Editing a nanobody against a Paenibacillaceae DUF2489 protein

The target is a DUF2489 domain-containing protein from Paenibacillaceae, possibly a single domain of it: MTDMDQNNIEEAIKVLEDMITERIPIHLGCHLLSAMHHSGNELIWYDFDEYYYDLSDIPLPGEYELWNQEALKIKLKKLEENKESVLSMAKKMLDEIKGL

The starting nanobody, numbered sequentially along the chain, is: QVQLQESGGGLVQAGDSLRLSCAASGRTFFIYAMGWFRQAPGKEREFVAGINLYDGSTHYADFVKGRFTISRDNVKNTVYLQMNSLKPEDTAVYYCAASTRYDTTDDLSDYDYWGQGTQVTVSS

This is the structural model for those sequences.
Amino acid sequence: MTDMDQNNIEEAIKVLEDMITERIPIHLGCHLLSAMHHSGNELIWYDFDEYYYDLSDIPLPGEYELWNQEALKIKLKKLEENKESVLSMAKKMLDEIKGL
Amino acid sequence: QVQLQESGGGLVQAGDSLRLSCAASGRTFFIYAMGWFRQAPGKEREFVAGINLYDGSTHYADFVKGRFTISRDNVKNTVYLQMNSLKPEDTAVYYCAASTRYDTTDDLSDYDYWGQGTQVTVSS
């Protein structure tokens, strides 16, 4: 029996595809993968734990209007600076899951 | 598959309040937003209110004018529609809807799952 059941695999694929195609904010994607991973034991999933923690102080789009706009600009710059590395990891993980 | 079950409808007098509930079950992980639509006899289904389940943002149709409030209980996978100051023109079947899209609008096509509906009847 694997450390991850079929439902977790389908959920991970959905989130990874949504991140890669930008249908969800990438830091929401990291959060979802991090939460999902704690039911499994795959080492690659721990990398998303790191991104989640690093990006957790960045608001989601529906929260933007509640923030000081200058502070928001700094947080969104941080998000953009991490985007390529997060998406590269998401693509790698998607390839590995599909190889299972 | 996601199943949506509405409850709380009924017959009330103008000026009364009702609270509708919608419980989601099944594979709810894929749901980013939920909302309420309504359909009066002979009319098209129209948007009432929506809520994003992750950032908590809400949206309301213009006719609501502060009379209705959408809210959520993510622990129970449940959304609510509090309807105050009800009018006879609010008479309709109210449908719960859920979306697998993060950025939803008031468009029916943004919602992937639907409940069976609950009847709200407001007599004058």

Nobody has measured binding here, so every structure and outcome below comes from computational prediction.

Trial 1 puts F29P and F30Y into the binder's CDR1, and its predicted affinity drops sharply. Phe29 starts out against the target's Glu11, Val15, Leu32 and Met36, with Phe30 on Glu11 and Lys14. The variant cannot be placed reliably, so there are no new contacts to compare. Proline restricts the backbone and offers much less hydrophobic surface, which could matter, but the tyrosine may contribute too.

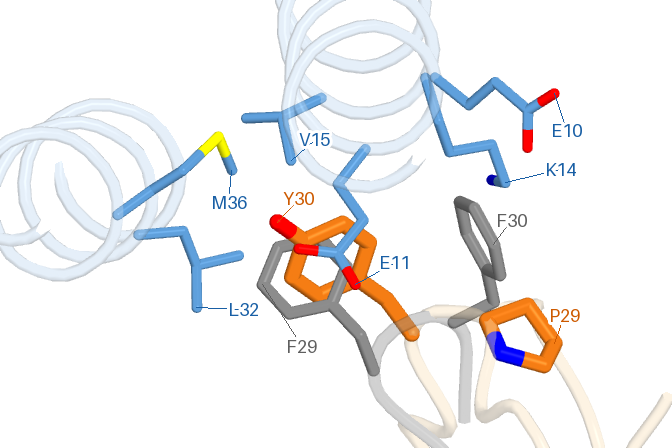
F29P and F30Y laid onto the earlier pose near target Glu11, Lys14, Leu32 and Met36, with old side chains gray, new ones orange and target residues blue. Only one of the repeated predictions is pictured each time, with dashes for its possible hydrogen bonds; some don't hold up in repeat predictions, and the text doesn't count them.

Trial 2 tries F29Y and D55V, and modelled binding deteriorates badly, again without a trustworthy pose. Binder Asp55, in CDR2, normally rests on target Leu60 and Gly62 and hydrogen bonds to the Gly62 backbone. A valine side chain cannot make that bond, while Tyr29 would bring a hydroxyl to a largely greasy patch. Either could be costly.

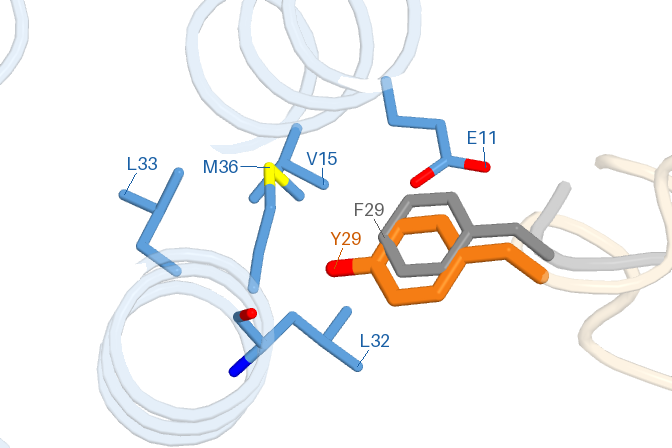
F29Y laid onto the earlier pose, beside target Glu11, Val15, Leu32 and Met36.

Trial 3 combines F30L and D110E, and the variant is predicted to be an improved binder. Leu30 keeps the contact with target Lys14 but gives up Glu11. Its neighbor Phe29 leaves target Leu32 and Met36 and picks up Glu10 and Lys14, and binder Tyr32 gains a hydrogen bond to Lys14. Position 110, in CDR3, has no lasting contact as either residue. The smaller leucine may let CDR1 settle differently, though its effect is not isolated. Both edits carry forward.

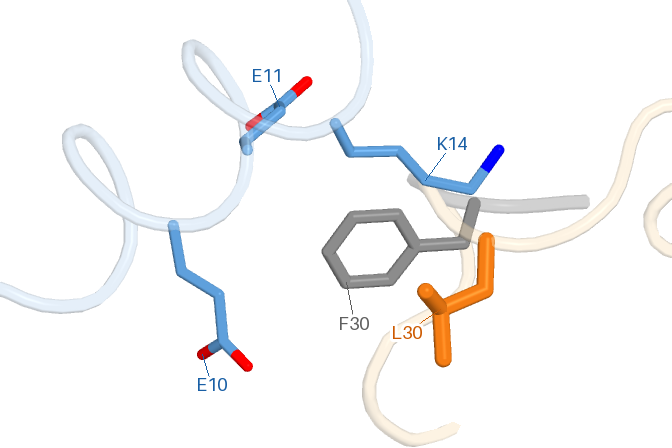
F30L beside target Glu10, Glu11 and Lys14.

Trial 4 introduces R27T and Y102W, which lower predicted affinity relative to the best design so far. Arg27 in CDR1 forms a salt bridge with target Glu10, whereas the short, neutral threonine only grazes Glu11. In CDR3, Trp102 keeps the tyrosine's packing on target Ile24, Pro25 and Leu28 but loses Pro61. Binder Phe29 also shifts from Glu10 and Lys14 toward Met36. The missing charge pair is one plausible cost.

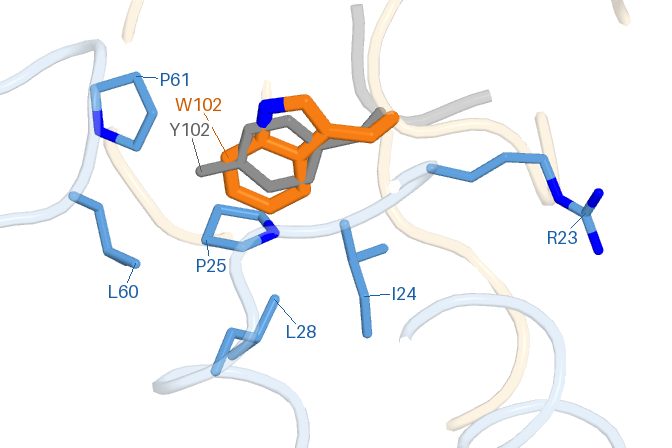
Y102W as modelled in trial 4, with target Ile24, Pro25, Leu28 and Pro61.

Trial 5 pairs F29L with Y102W, and predicted binding improves. Where Phe29 lies against the target's charged Glu10, Glu11 and Lys14, Leu29 reaches Leu32 and Met36, a more natural match for a hydrocarbon side chain. Binder Arg27 trades its Glu10 salt bridge for one with Glu11, packs on Asn7 and hydrogen bonds to Asn8, while Tyr32 loses its hydrogen bonds to Lys14 and Asp18. Trp102 sits as it does in trial 4, so the different outcome probably reflects positions 27 and 29. Both edits are kept.

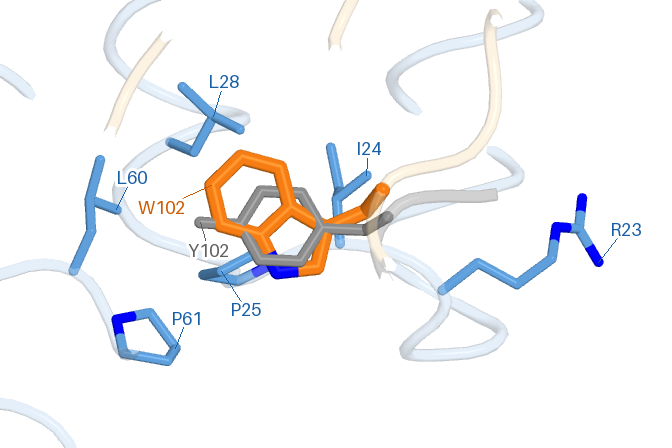
Y102W as modelled in trial 5, with target Ile24, Pro25, Leu28 and Pro61.

Trial 6 makes L29H and D55T, giving a severely compromised binder in the prediction. His29 hydrogen bonds to target Glu11 but abandons Leu32 and Met36. Thr55 only brushes Pro61 and Gly62, losing the aspartate's backbone hydrogen bond and its packing along that stretch. Binder Tyr32 and Tyr54 also lose target Leu28 and Leu32, respectively. The new polar contact apparently cannot repay all this.

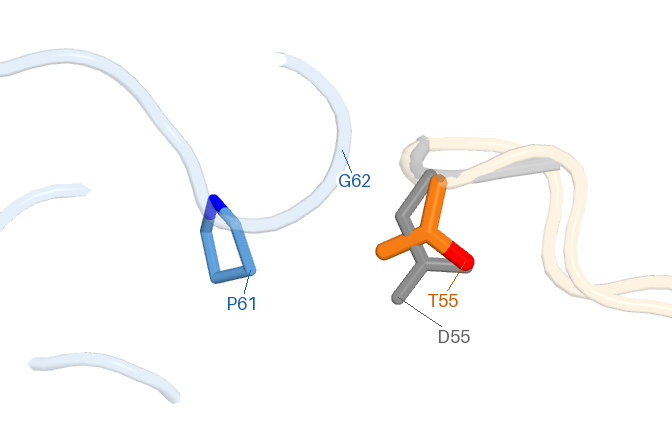
D55T near target Pro61 and Gly62, with the old binder laid onto the new pose.

Trial 7 brings in L29F and S57G, and computed affinity decreases. Phe29 returns to target Glu10, Glu11 and Lys14, and binder Arg27 goes back to Glu10, giving up Asn7, Asn8 and Glu11. Binder Tyr32 regains its hydrogen bond to Asp18. Position 57, in CDR2, hardly reaches target Gly62 as serine or glycine. This largely undoes the rearrangement of trial 5 and suggests that leucine suits position 29, although glycine could also loosen CDR2.

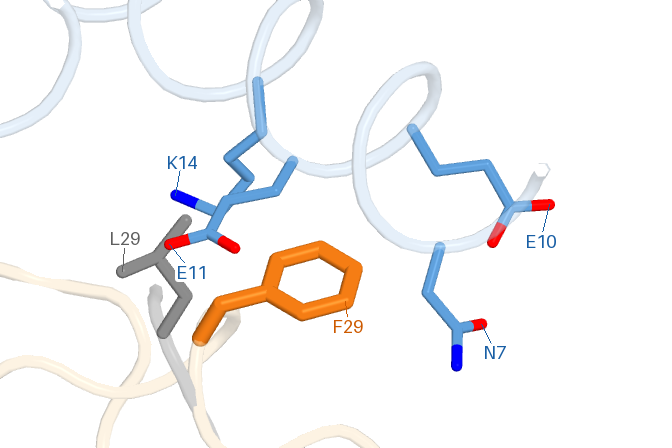
L29F near target Asn7, Glu10, Glu11 and Lys14, with the old binder laid onto the new pose.

Trial 8 tests R27W and D55P, and predicted binding falls steeply, with no dependable pose. Tryptophan cannot reproduce the arginine's salt bridge to target Glu11. Proline removes the carboxylate next to target Gly62 and constrains the CDR2 backbone. Polar anchors in both loops change together, so their costs cannot be separated.

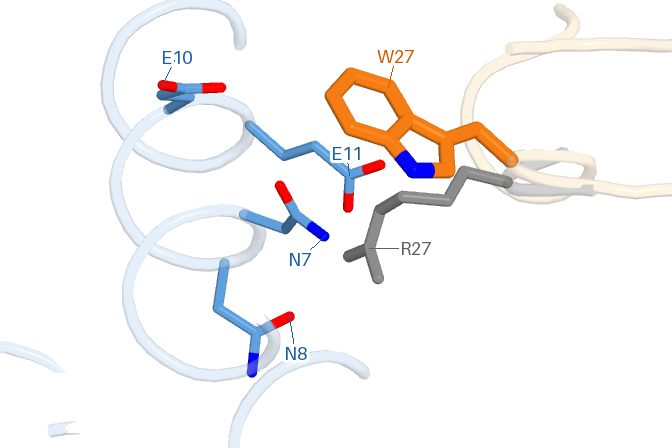
R27W laid onto the earlier pose, beside target Asn7, Asn8, Glu10 and Glu11.

Trial 9 changes CDR2 with Y54Q and D55E, and the variant is modelled as a much poorer binder. Tyr54 covers target Leu28 and Leu32, but glutamine holds only Leu28, and binder Tyr32 loses its own contact with Leu28. Glu55 keeps Leu60, Gly62 and the backbone hydrogen bond, dropping only Glu63. Preserving that bond is therefore not enough, and the thinner cover over the leucines is a likely problem.

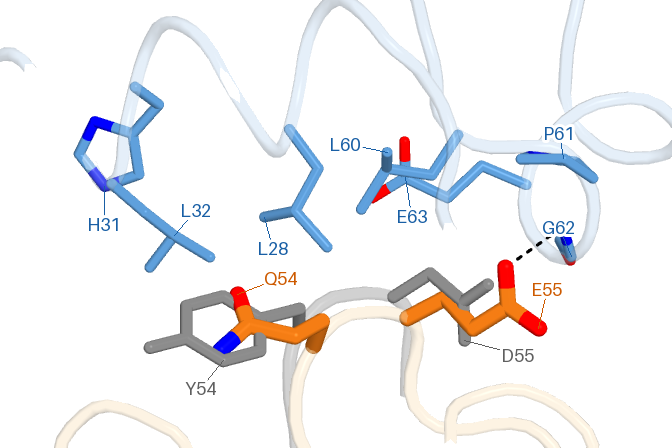
Y54Q and D55E with target Leu28, Leu32, Leu60, Gly62 and Glu63.

Trial 10 applies L30F and Y32W, which greatly reduce predicted affinity. In the best design so far, Leu30 nestles among target Glu11, Lys14, Val15 and Leu32, and Tyr32 lies on Ile24, Leu28 and Leu32. Enlarging both may overcrowd CDR1, but the variant's placement is too uncertain to show a clash.

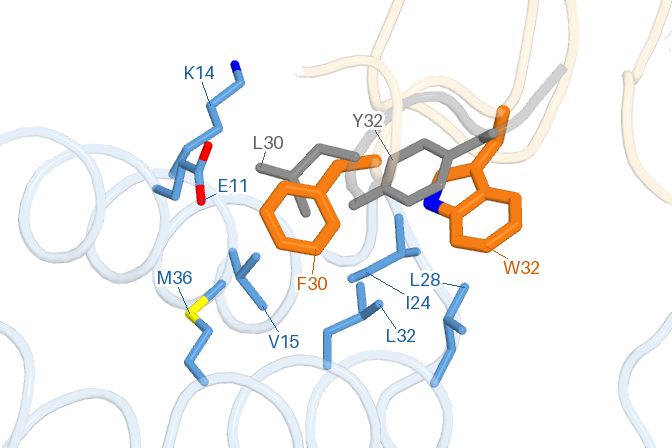
L30F and Y32W with target Lys14, Val15, Ile24, Leu28 and Leu32.

Trial 11 uses R27S and Y54M, and modelled binding deteriorates. Ser27 just skims target Asn7 and Glu11, without the arginine's hydrogen bond or salt bridge. Met54, like glutamine earlier, keeps Leu28 but misses Leu32, so hydrophobicity alone does not seem to reproduce the tyrosine's fit. Binder Tyr32 also slips off Leu28, while Trp102 gains Pro61.

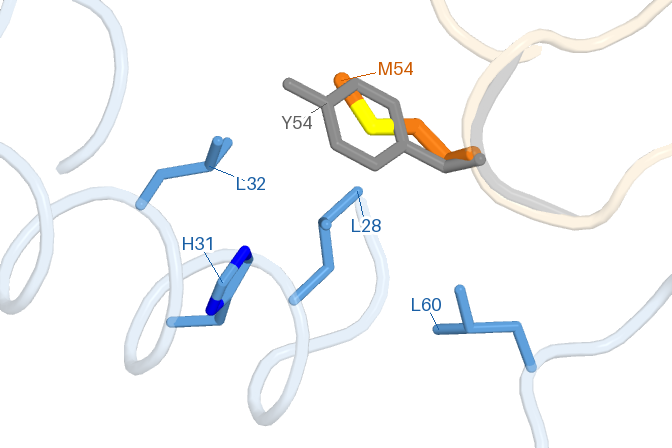
Y54M with target Leu28, His31, Leu32 and Leu60.

Trial 12 carries L30R and Y32H, and is predicted to bind far more weakly. No clear pose emerges. Arg30 would put a positive charge where leucine meets target Val15 and Leu32, close to the like-charged Lys14. His32 would offer a smaller, more polar ring to Ile24 and Leu28. Both look like poor matches, though that is an inference from chemistry.

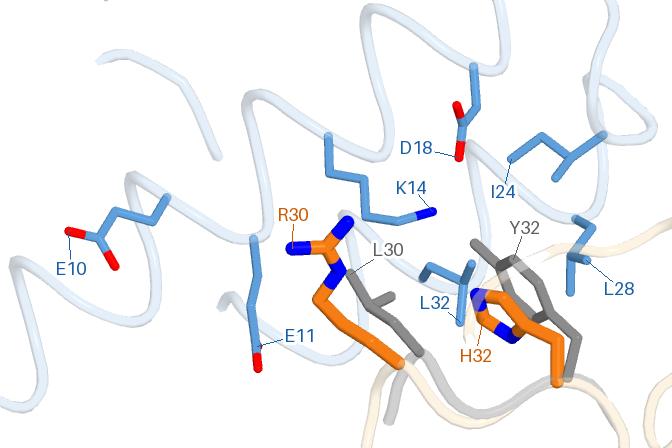
L30R and Y32H laid onto the earlier pose, near target Glu11, Lys14, Ile24, Leu28 and Leu32.

Trial 13 combines L29F and Y32F, and computed affinity decreases a great deal. Phe29 again leaves target Leu32 and Met36, this time for Glu11 and Lys14, and binder Arg27 again retreats to Glu10. Phe32 retains only Ile24, losing Leu28 and Leu32. Neither edited residue now touches target Leu32, which may explain the size of the drop.

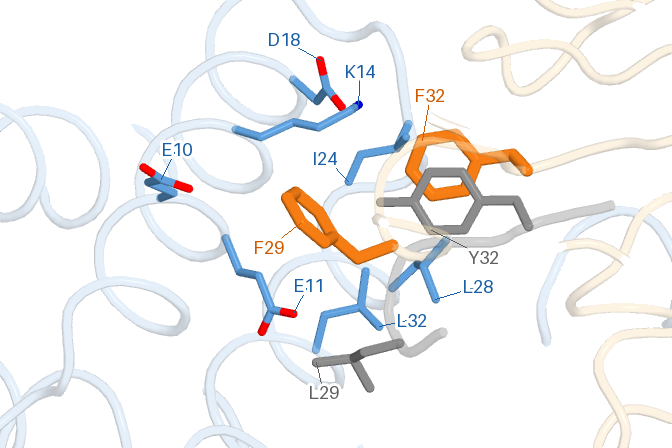
L29F and Y32F with target Glu11, Lys14, Ile24, Leu28 and Leu32.

Trial 14 pairs Y32F with A33I, and predicted binding improves. With Leu29 in place, Phe32 packs on both target Ile24 and Leu32, though not Leu28, and Leu29 extends its contacts to Ala35. The tyrosine's hydrogen bonds have been gone since trial 5, so its hydroxyl may be dispensable on this nonpolar surface. Position 33 has no consistent target contact before or after, so any help from isoleucine is presumably indirect, perhaps through loop shape. Neither edit can take sole credit, and both carry forward.

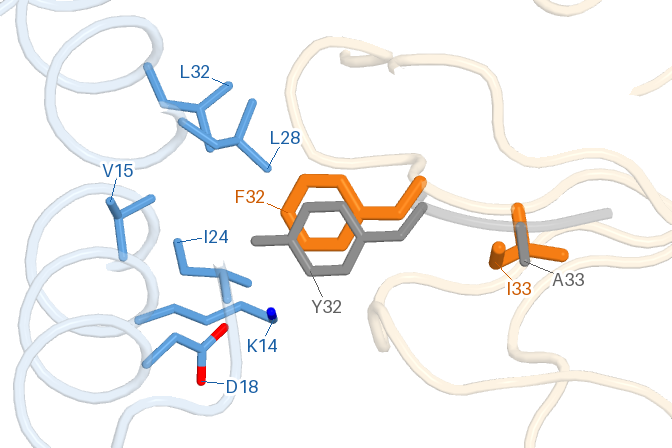
Y32F and A33I with target Val15, Asp18, Ile24, Leu28 and Leu32.

Trial 15 introduces L29N and F32G, producing a heavily compromised binder in the model, with no reliable placement. Asparagine is about the size of leucine but polar, an awkward partner for target Leu32, Ala35 and Met36. Glycine removes the ring covering Ile24 and Leu32. Together they probably strip away much of CDR1's hydrophobic grip.

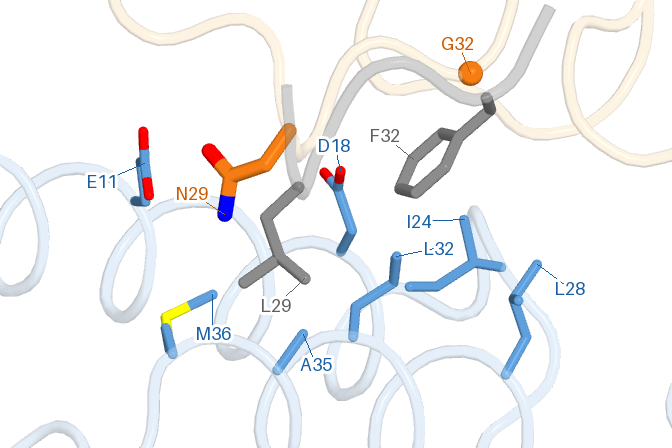
L29N and F32G with target Ile24, Leu32, Ala35 and Met36.

Trial 16 makes L30I and T100D, lowering predicted affinity. Leu30 by now touches target Glu11, Val15, Leu32 and Met36, while Ile30 reaches only Glu11 and Lys14. Branching nearer the backbone may keep it from the hydrophobic residues. In CDR3, Asp100 preserves the threonine's backbone hydrogen bond to target Lys14 and adds packing there, but no salt bridge appears despite the opposite charges.

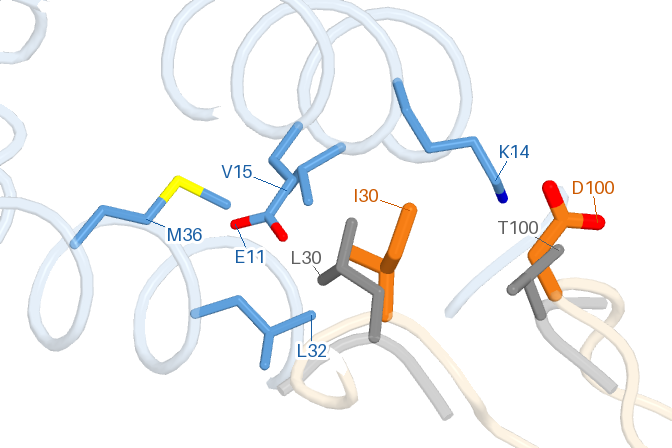
L30I and T100D with target Glu11, Lys14, Val15, Leu32 and Met36.

Trial 17 tries Y54F and T100I, and modelled binding deteriorates sharply. Phe54 keeps target Leu28 and loses Leu32, just as glutamine and methionine do. Ile100 retains the backbone hydrogen bond to Lys14 and packs against it. These modest contact changes do not fully explain so large a drop. The tyrosine hydroxyl may help position its ring, or isoleucine may disturb CDR3.

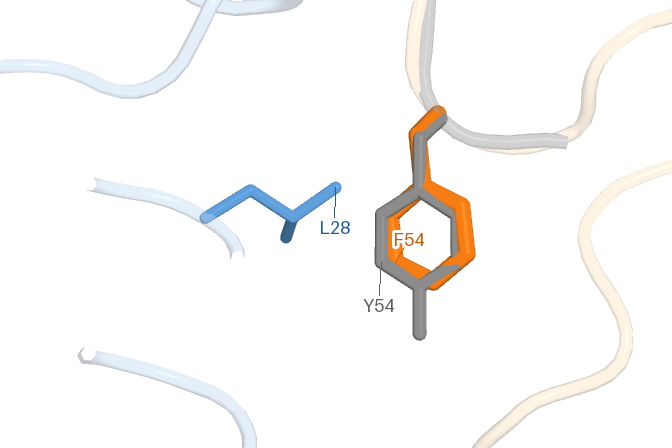
Y54F beside target Leu28, with the old binder laid onto the new pose.

Trial 18 tests R27F and S57Y, and the variant is predicted to be roughly equivalent to the best design so far. Phe27 packs on target Glu11 but loses Asn7, the Asn8 hydrogen bond and the salt bridge. Tyr57 packs against Gly62, which serine scarcely reaches. A gain may be offsetting a loss, or arginine may matter less than its contacts imply. Neither edit is kept.

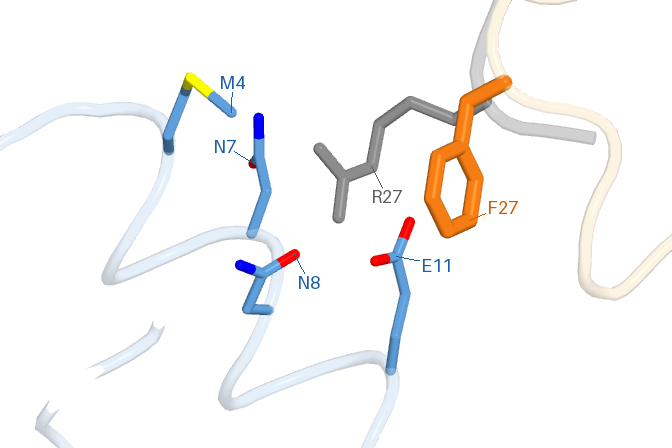
R27F with target Met4, Asn7, Asn8 and Glu11.

Trial 19 applies S57T and W102F, and predicted affinity decreases. Thr57 is as marginal at target Gly62 as serine, and Phe102 touches the same Ile24, Pro25 and Leu28 as tryptophan. The contacts offer no explanation, although the smaller ring may bury less surface.

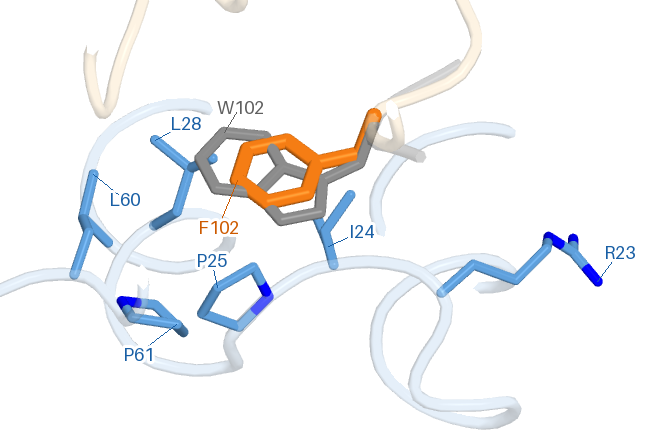
W102F with target Ile24, Pro25, Leu28 and Pro61.

The best design overall comes from trial 14 and carries F29L, F30L, Y32F, A33I, Y102W and D110E. It has a confidently modelled interface and is predicted to bind far better than the start: QVQLQESGGGLVQAGDSLRLSCAASGRTLLIFIMGWFRQAPGKEREFVAGINLYDGSTHYADFVKGRFTISRDNVKNTVYLQMNSLKPEDTAVYYCAASTRWDTTDDLSEYDYWGQGTQVTVSS

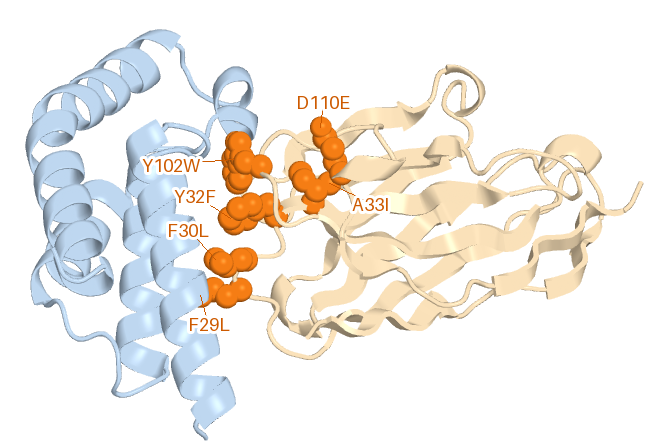
The whole final complex, with the target pale blue, the binder pale orange and the side chains that differ from the start as orange spheres.

For this target, the predictions favor close hydrophobic cover around its Leu32. Binder Leu29 reaches that residue along with Ala35 and Met36, Leu30 adds Val15, Phe32 spans across to Ile24, and Tyr54 to Leu28. Leucine is the preferred shape at 29 and 30. Phenylalanine works at 32 alongside Leu29 and Ile33, and every variant replacing Tyr54 loses that position's Leu32 contact. A large aromatic at 102, here tryptophan, covers the target's Ile24, Pro25 and Leu28.

Around that core, the predictions favor keeping binder Asp55 against the target's Gly62 backbone and Thr100, whose backbone bonds to Lys14. Arg27 suits the target's Asn8 and Glu11, though phenylalanine is tolerated there together with Tyr57. They argue against polar or bulkier residues at 29 and 30, short polar ones at 27, and glycine, histidine or tryptophan at 32. Since all the edits come in pairs, these preferences are firmest where the same contact change recurs, as at positions 29 and 54.